Editing a minibinder against the nitrite reductase small subunit

The target is the nitrite reductase (NADH) small subunit from Actinomycetes.

Target sequence: MKITPGEGAVDWIRVCALDAVPRDGAVAVLVGDAQVTVVRLADDTLYAVSHRDPVSGANVMARGIVGSATVDGVEVPTITSPMFKQVYDLRDGRCLTDRGAVLATWEVRLHGGDVEIGPTRVGAGSATAADGPTDTEVATTS

Starting binder: MSPLEKFKEYFSKDIPFVSSSNEIYELLAKDAIKFDYLYMKEHIKKNKKELSKEDIKESKKVHKEFVKRNNKIIKEKLKELREKENQ

Backbone model:
């Protein structure tokens, strides 16, 4: 997980126990006014992304398919929207299938068995350009 | 996977959200029901050529059964949350 330093409040918000999030799965939670999808990989790596799919406008990302894609020779974790099949890089929210779409992200941590989320949204442009995508071949399948 | 099979798979899982607050759980549940209905409408629209009349009828039945099942789960969860608030 890549986190942009210096953004957001330092007040972590407890949203659920780790065990509430299925491995290779996701759940939706509320952080302030925002619906946030918490994703848990098989190795317990956590990501927090918008529950709202920016392409469809629908709050469906927790029903998305967790997978991976190859970007510039590196395998990255992804989530695929069920509505229009857009594939988002979980690290920074960039859409790998539509360069105009960005999925908002939040800082997330495991603290004392609980999932905690930073209260301030981290914009997709917070990652450095060195991590920036090119046209990539998506390696994920259903 | 056929359009009907993809539709059934989408509704084979319960609504995936978590909240410790009664009010937050109700908000997320309401919104999830809304967008699951929109998913059904978009799925039928996009797959119009491949879905028979019987497939569309089955899709609406699957959605209706999902809503019934999940309303029961939501009701039970709200009861649990209210009981925790009264501690």
């Amino acid at each position: 997980m890549k986190i942009t330093p210096g953004e957001g409040a330092v007040d972590w918000i407890r949203v659920c126990a780790l065990d509430a999030v299925p491995r290779d799965g996701a759940v939706a939670v509320l952080v302030g006014d925002a619906q946030v999808t918490v994703v848990r990989l098989a190795d317990d790596t956590l990501y927090a992304v918008s529950h709202r799919d920016p392409v469809s406008g629908a709050n469906v990302m927790a029903r998305g398919i967790v997978g991976s894609a190859t970007v510039d020779g590196v395998e990255v974790p992804t989530i695929t929207s069920p509505m229009f099949k857009q594939v988002y890089d979980l690290r920074d929210g960039r859409c790998l299938t539509d360069r105009g779409a960005v999925l908002a992200t939040w800082e997330v941590r495991l603290h004392g068995g609980d999932v905690e989320i930073g209260p301030t949204r981290v914009g997709a442009g917070s990652a450095t350009a060195a991590d920036g995508p090119t046209d990539t071949e998506v390696a994920t399948t259903s | 996977m056929s359009p009907l099979e993809k539709f059934k798979e989408y509704f084979s899982k319960d609504i995936p959200f978590v909240s410790s607050s009664n009010e937050i759980y109700e908000l997320l549940a309401k919104d999830a029901i809304k967008f699951d209905y929109l998913y059904m409408k978009e799925h039928i629209k996009k797959n119009k050529k491949e879905l028979s009349k019987e497939d569309i009828k089955e899709s609406k039945k699957v959605h209706k059964e999902f809503v019934k099942r999940n309303n029961k789960i939501i009701k039970e969860k709200l009861k649990e949350l209210r009981e925790k608030e009264n501690q």

None of these binders has been made or tested, so every structure and binding effect is a prediction.

Round 1. Problem: The starting binder is the first reference, the design to beat. What does the edit D31R do? Solution: It is predicted to impair binding severely. Binder D31, in helix 2, hydrogen-bonds to target Q35 and N59, whereas the variant cannot be placed reliably on the target. A long, positive arginine probably cannot stand in for a short hydrogen-bond acceptor.

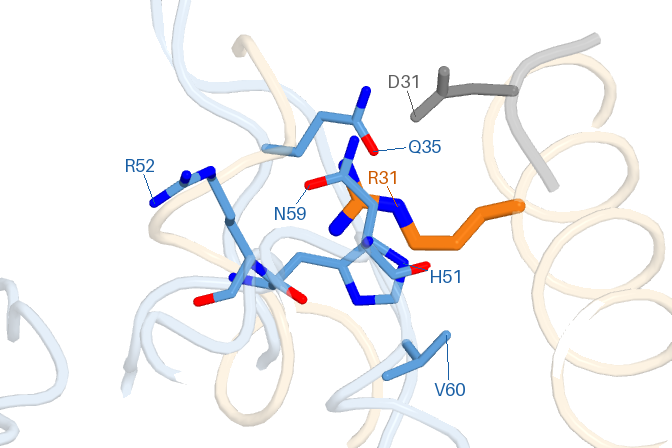
D31R overlaid on the reference pose near target Q35 and N59, with the old side chain gray, the new one orange and target residues blue. Here and below, any dashes link polar atoms that lie close in one sampled model; only those that persist from model to model count as bonds in the text.

Round 2. Problem: How does D31T+K46V fare? Solution: This pair is predicted to impair binding greatly, leaving no dependable bound arrangement. Besides altering position 31, it removes binder K46, which hydrogen-bonds to the backbone of target M83 and rests against F84. Valine's side chain cannot make that bond, but either edit could be responsible.

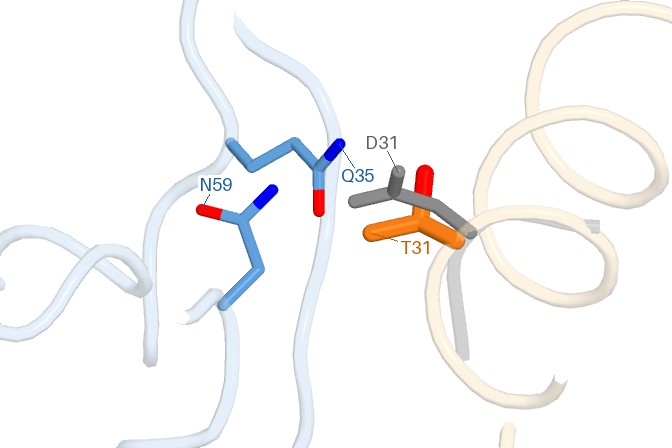
D31T overlaid on the reference pose beside target Q35 and N59.

Round 3. Problem: What follows from V18M+L27V? Solution: Binding is predicted to be badly impaired. Binder loop residue V18 nestles against target C16, A20 and V27 and pairs backbones with A28, while binder L27, in helix 2, meets target L30. The variant's placement is uncertain. Methionine may crowd the first site, or valine may fall short of the second.

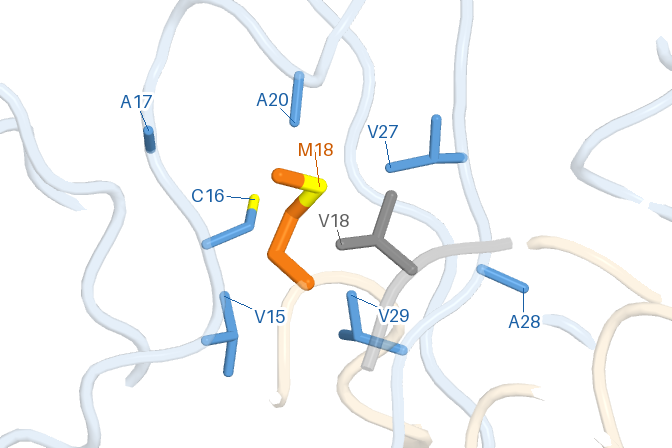
V18M overlaid on the reference pose among target C16, A20, V27 and A28.

Round 4. Problem: What is the effect of K6E? Solution: It is predicted to improve binding and joins the reference. Binder K6, in helix 1, holds a positive charge near target K85, and glutamate turns that pairing into a salt bridge. Relief from repulsion is a likely reason for the gain.

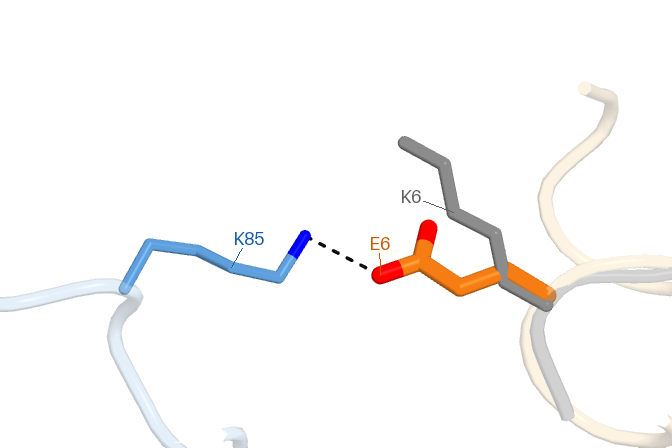
K6E beside target K85.

Round 5. Problem: How does Y10E compare? Solution: A large impairment of binding is predicted. Binder Y10, in helix 1, hydrogen-bonds to target R63 and lies against both R63 and P82. With glutamate, no trustworthy complex emerges. A charge complementary to arginine apparently cannot replace the broad aromatic ring.

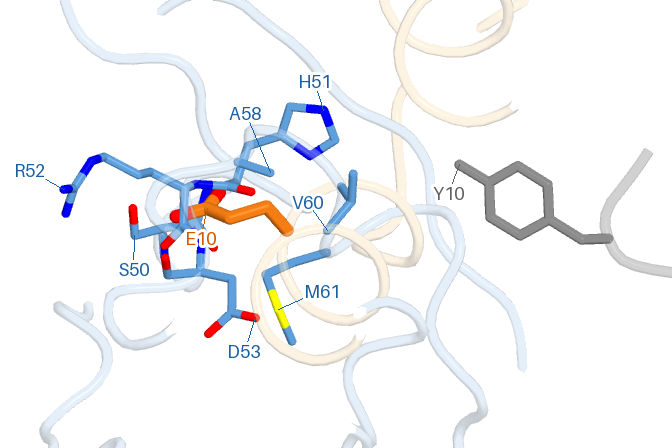
Y10E overlaid on the reference pose, with target R52, D53 and V60.

Round 6. Problem: What does F35S+K46Q do? Solution: Together the edits are predicted to improve binding, and both are kept. In helix 2, binder F35 leans on target A58 and N59; serine stays against N59 and adds a hydrogen bond to its backbone. Binder Q46 preserves lysine's contacts with target M83 and F84. The added bond may help, though neither edit is tried alone.

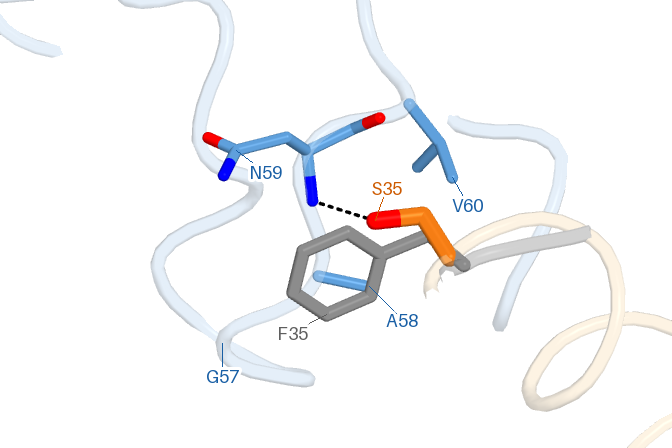
F35S beside target A58 and N59.

Round 7. Problem: What happens with E6R? Solution: The edit is predicted to impair binding sharply. The salt bridge from binder E6 to target K85 disappears, and arginine finds no lasting partner. Putting a positive charge back here probably restores repulsion.

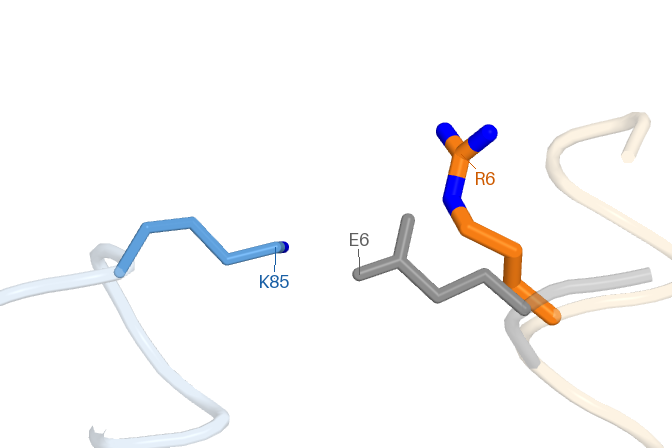
E6R near target K85.

Round 8. Problem: How does L28F fare? Solution: Predicted binding is about the same, so the reference keeps leucine. Binder L28, in helix 2, sits against target Q35, and phenylalanine also reaches target A28 and L30. The site seems to have room for a ring without rewarding it.

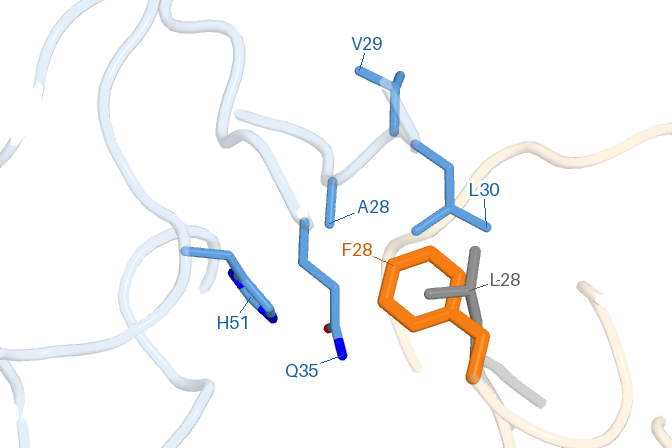
L28F among target A28, L30 and Q35.

Round 9. Problem: What comes of F17Y+D31A? Solution: The combination is predicted to impair binding greatly. Binder loop residue F17 rests on target A28, which tyrosine only grazes. Alanine at binder position 31 gives up the hydrogen bonds to target Q35 and N59. That loss fits the earlier D31 results, although tyrosine may contribute.

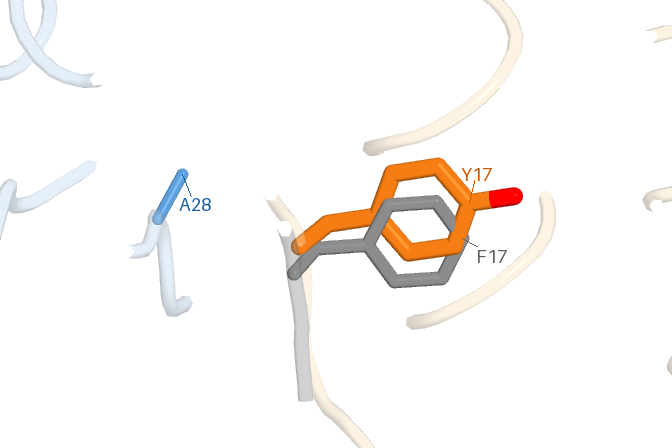
F17Y beside target A28.

Round 10. Problem: What is the effect of I24F+Y39R? Solution: Predicted binding is heavily impaired. Both edits lie in helix 2. Phenylalanine keeps isoleucine's contact with target L30, while arginine keeps tyrosine's contact with target M83 but loses P82. Binder Q46 also loses its hydrogen bond to target M83. A loosened hold on this target loop could be the cause, but the edits' shares are unknown.

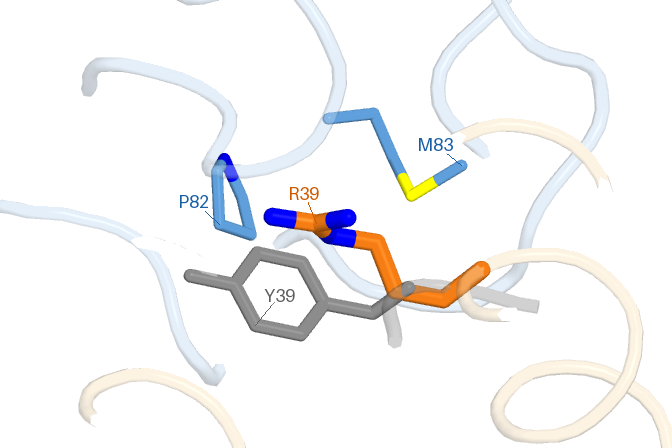
Y39R beside target P82 and M83.

Round 11. Problem: How does F66E compare? Solution: It is predicted to impair binding. Binder F66, in helix 3, just brushes target R63, and glutamate makes no persistent contact despite its opposite charge. So small a change in contacts does not readily explain the result.

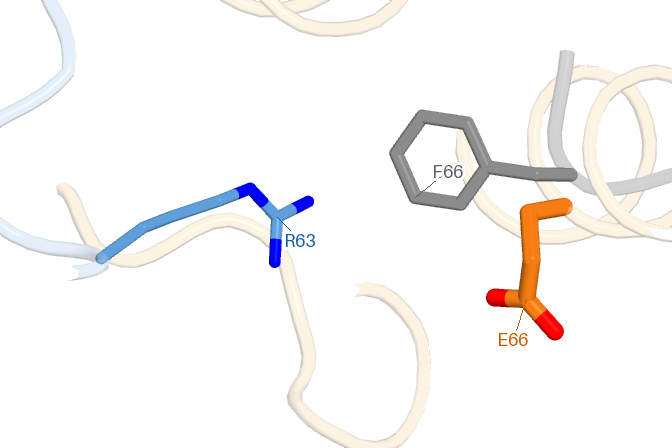
F66E near target R63.

Round 12. Problem: What does Y10Q do? Solution: It is predicted to impair binding severely. Binder Y10's hydrogen bonding to target R63 and its fit against R63 and P82 give way to a complex too uncertain to interpret. Neutral glutamine fares like glutamate, which suggests that the missing ring matters more than charge.

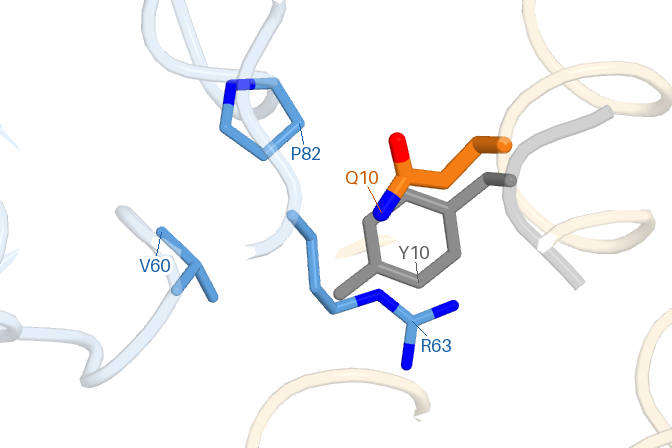
Y10Q with target V60, R63 and P82.

Round 13. Problem: What follows from V18L+Q46I? Solution: These edits are predicted to impair binding. Leucine retains valine's contacts with target C16 and V27 and the backbone bond to A28. Isoleucine still meets target F84 but cannot supply glutamine's hydrogen bond to the M83 backbone. That loss is a plausible cause, though leucine's extra bulk cannot be ruled out.

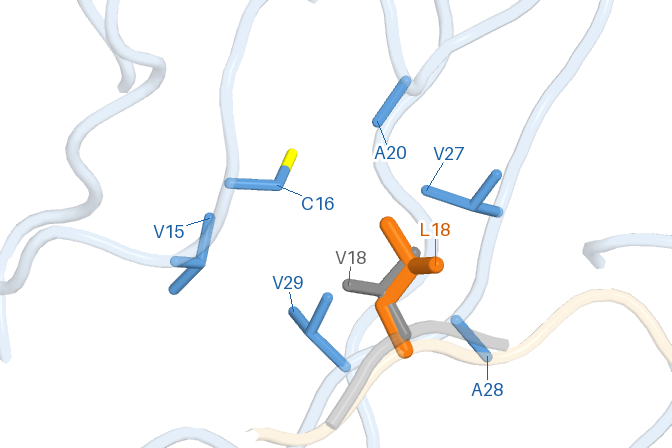
V18L among target C16, V27 and A28.

Round 14. Problem: What happens with S20D? Solution: Binding is predicted to improve, and the reference takes the edit. Binder loop residue S20 has no consistent partner, whereas aspartate comes just within reach of target R14. Even a light contact, aided by opposite charges, may be useful here.

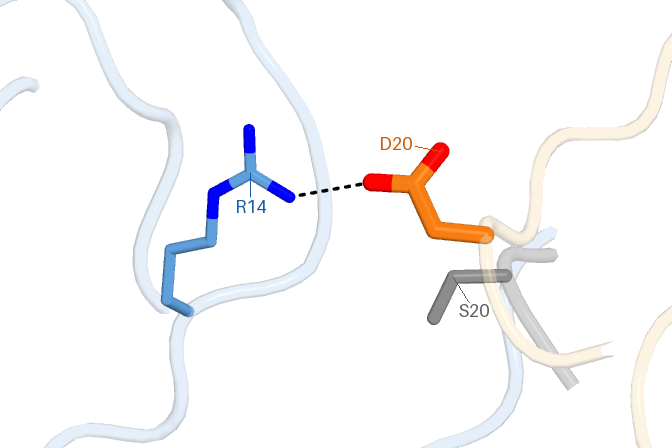
S20D near target R14.

Round 15. Problem: How does F17V fare? Solution: It is predicted to improve binding and is carried forward. Valine only skims target A28, where phenylalanine rests more fully. Binder K13 gains a backbone hydrogen bond to target R63, while binder Y10 loses a hydrogen bond to that residue and binder S35 sits less closely against target N59. These mixed shifts offer no clear explanation.

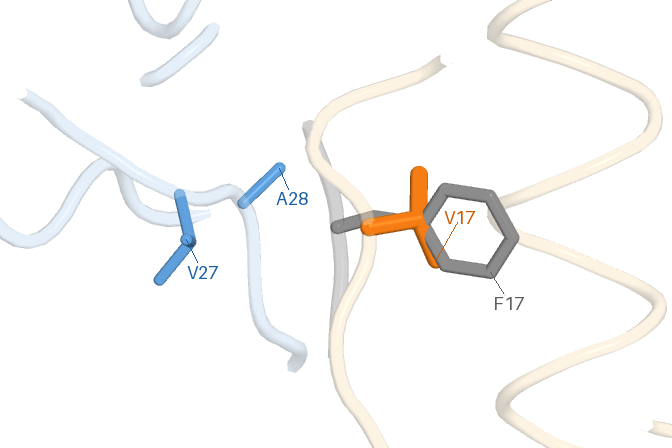
F17V beside target V27 and A28.

Round 16. Problem: What does Y39R do alone? Solution: The single edit is predicted to impair binding. Like tyrosine, arginine lies against target P82 and M83, and it even adds a hydrogen bond to the P82 backbone. However, binder L28 loses contact with target L30. An aromatic ring may suit the nonpolar proline and methionine better than a flexible, charged chain does.

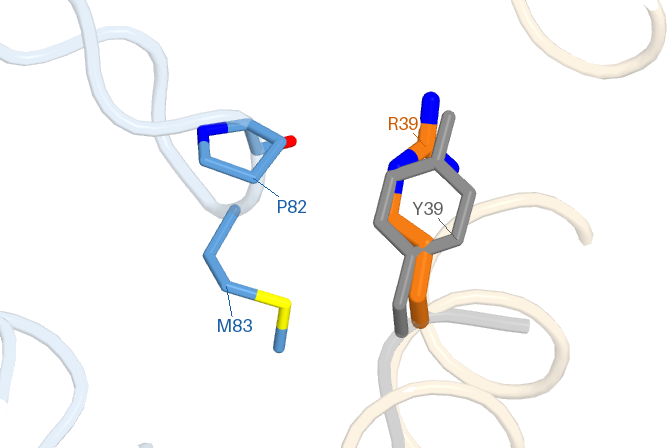
Y39R with target P82 and M83.

Round 17. Problem: What comes of D14P? Solution: Proline is predicted to impair binding greatly. This binder loop position has only glancing contact with target R63 before and after, yet the binder docks differently. Proline restricts the backbone and may reshape the loop that pairs with the target's strand.

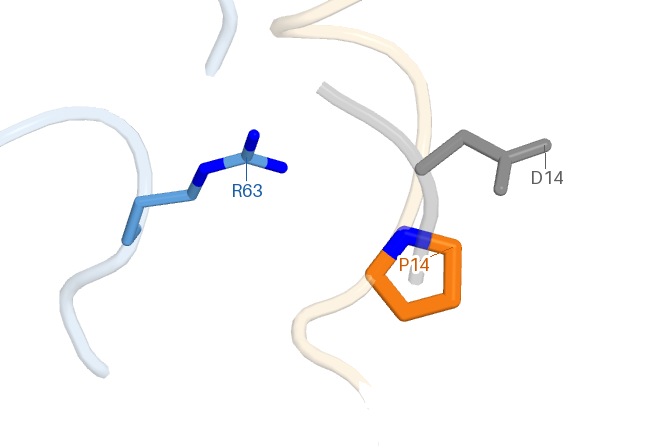
D14P near target R63.

Round 18. Problem: What is the effect of E6Q? Solution: Binding is predicted to be essentially unchanged, and the reference keeps E6. Glutamine trades the salt bridge with target K85 for a faint contact. This suggests that avoiding positive charge here matters more than forming the bridge.

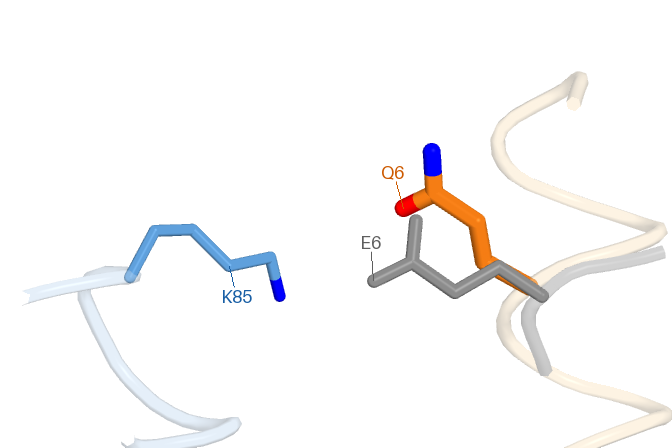
E6Q beside target K85.

Round 19. Problem: How does D20W compare? Solution: It leaves predicted binding about level, so aspartate stays. In the current reference, binder D20 forms a salt bridge with target R14. Tryptophan instead spreads over target R14, V15, C16 and D114, and this broader contact may offset the lost charge pairing.

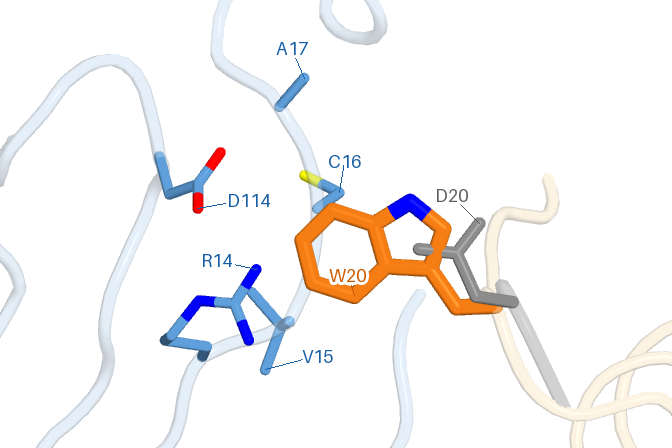
D20W among target R14, V15, C16 and D114.

The best design of the series carries K6E+F17V+S20D+F35S+K46Q, which together are predicted to improve binding greatly over the start.

Final binder: MSPLEEFKEYFSKDIPVVSDSNEIYELLAKDAIKSDYLYMKEHIKQNKKELSKEDIKESKKVHKEFVKRNNKIIKEKLKELREKENQ

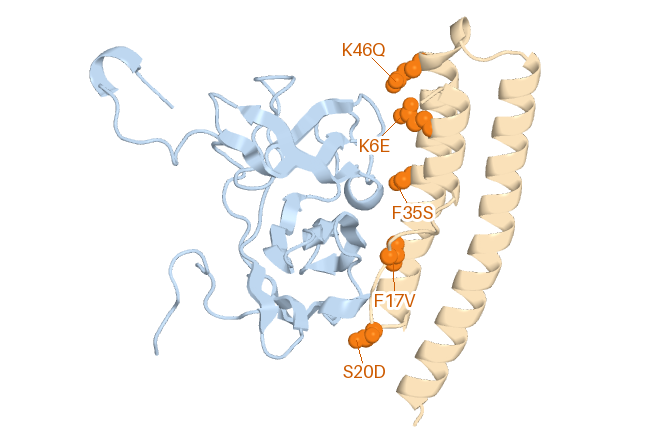
The final complex, with the target pale blue, the binder pale orange and side chains that differ from the start as orange spheres.

The predictions favor a binder loop whose P16 and V18 pair backbones with target A28, with valine preferred over phenylalanine between them. Binder position 20 does best with a side chain that reaches target R14, either aspartate or tryptophan. Target R63 is held by binder Y10, K13, P16, D36 and F66, and the rings at 10 and 66 appear worth keeping. Binder position 6, facing target K85, is best acidic or neutral.

Along helix 2, the modelled interface sets nonpolar binder residues 24 and 28 against target L30, and short, polar D31 and S35 against target N59. Near target P82, M83 and F84, it favors tyrosine at binder position 39 and probably a hydrogen-bond donor at 46, although the evidence for 35 and 46 comes from paired edits. The predictions argue against positive charge at binder position 6 or 39, proline at 14, and giving up Y10 or D31.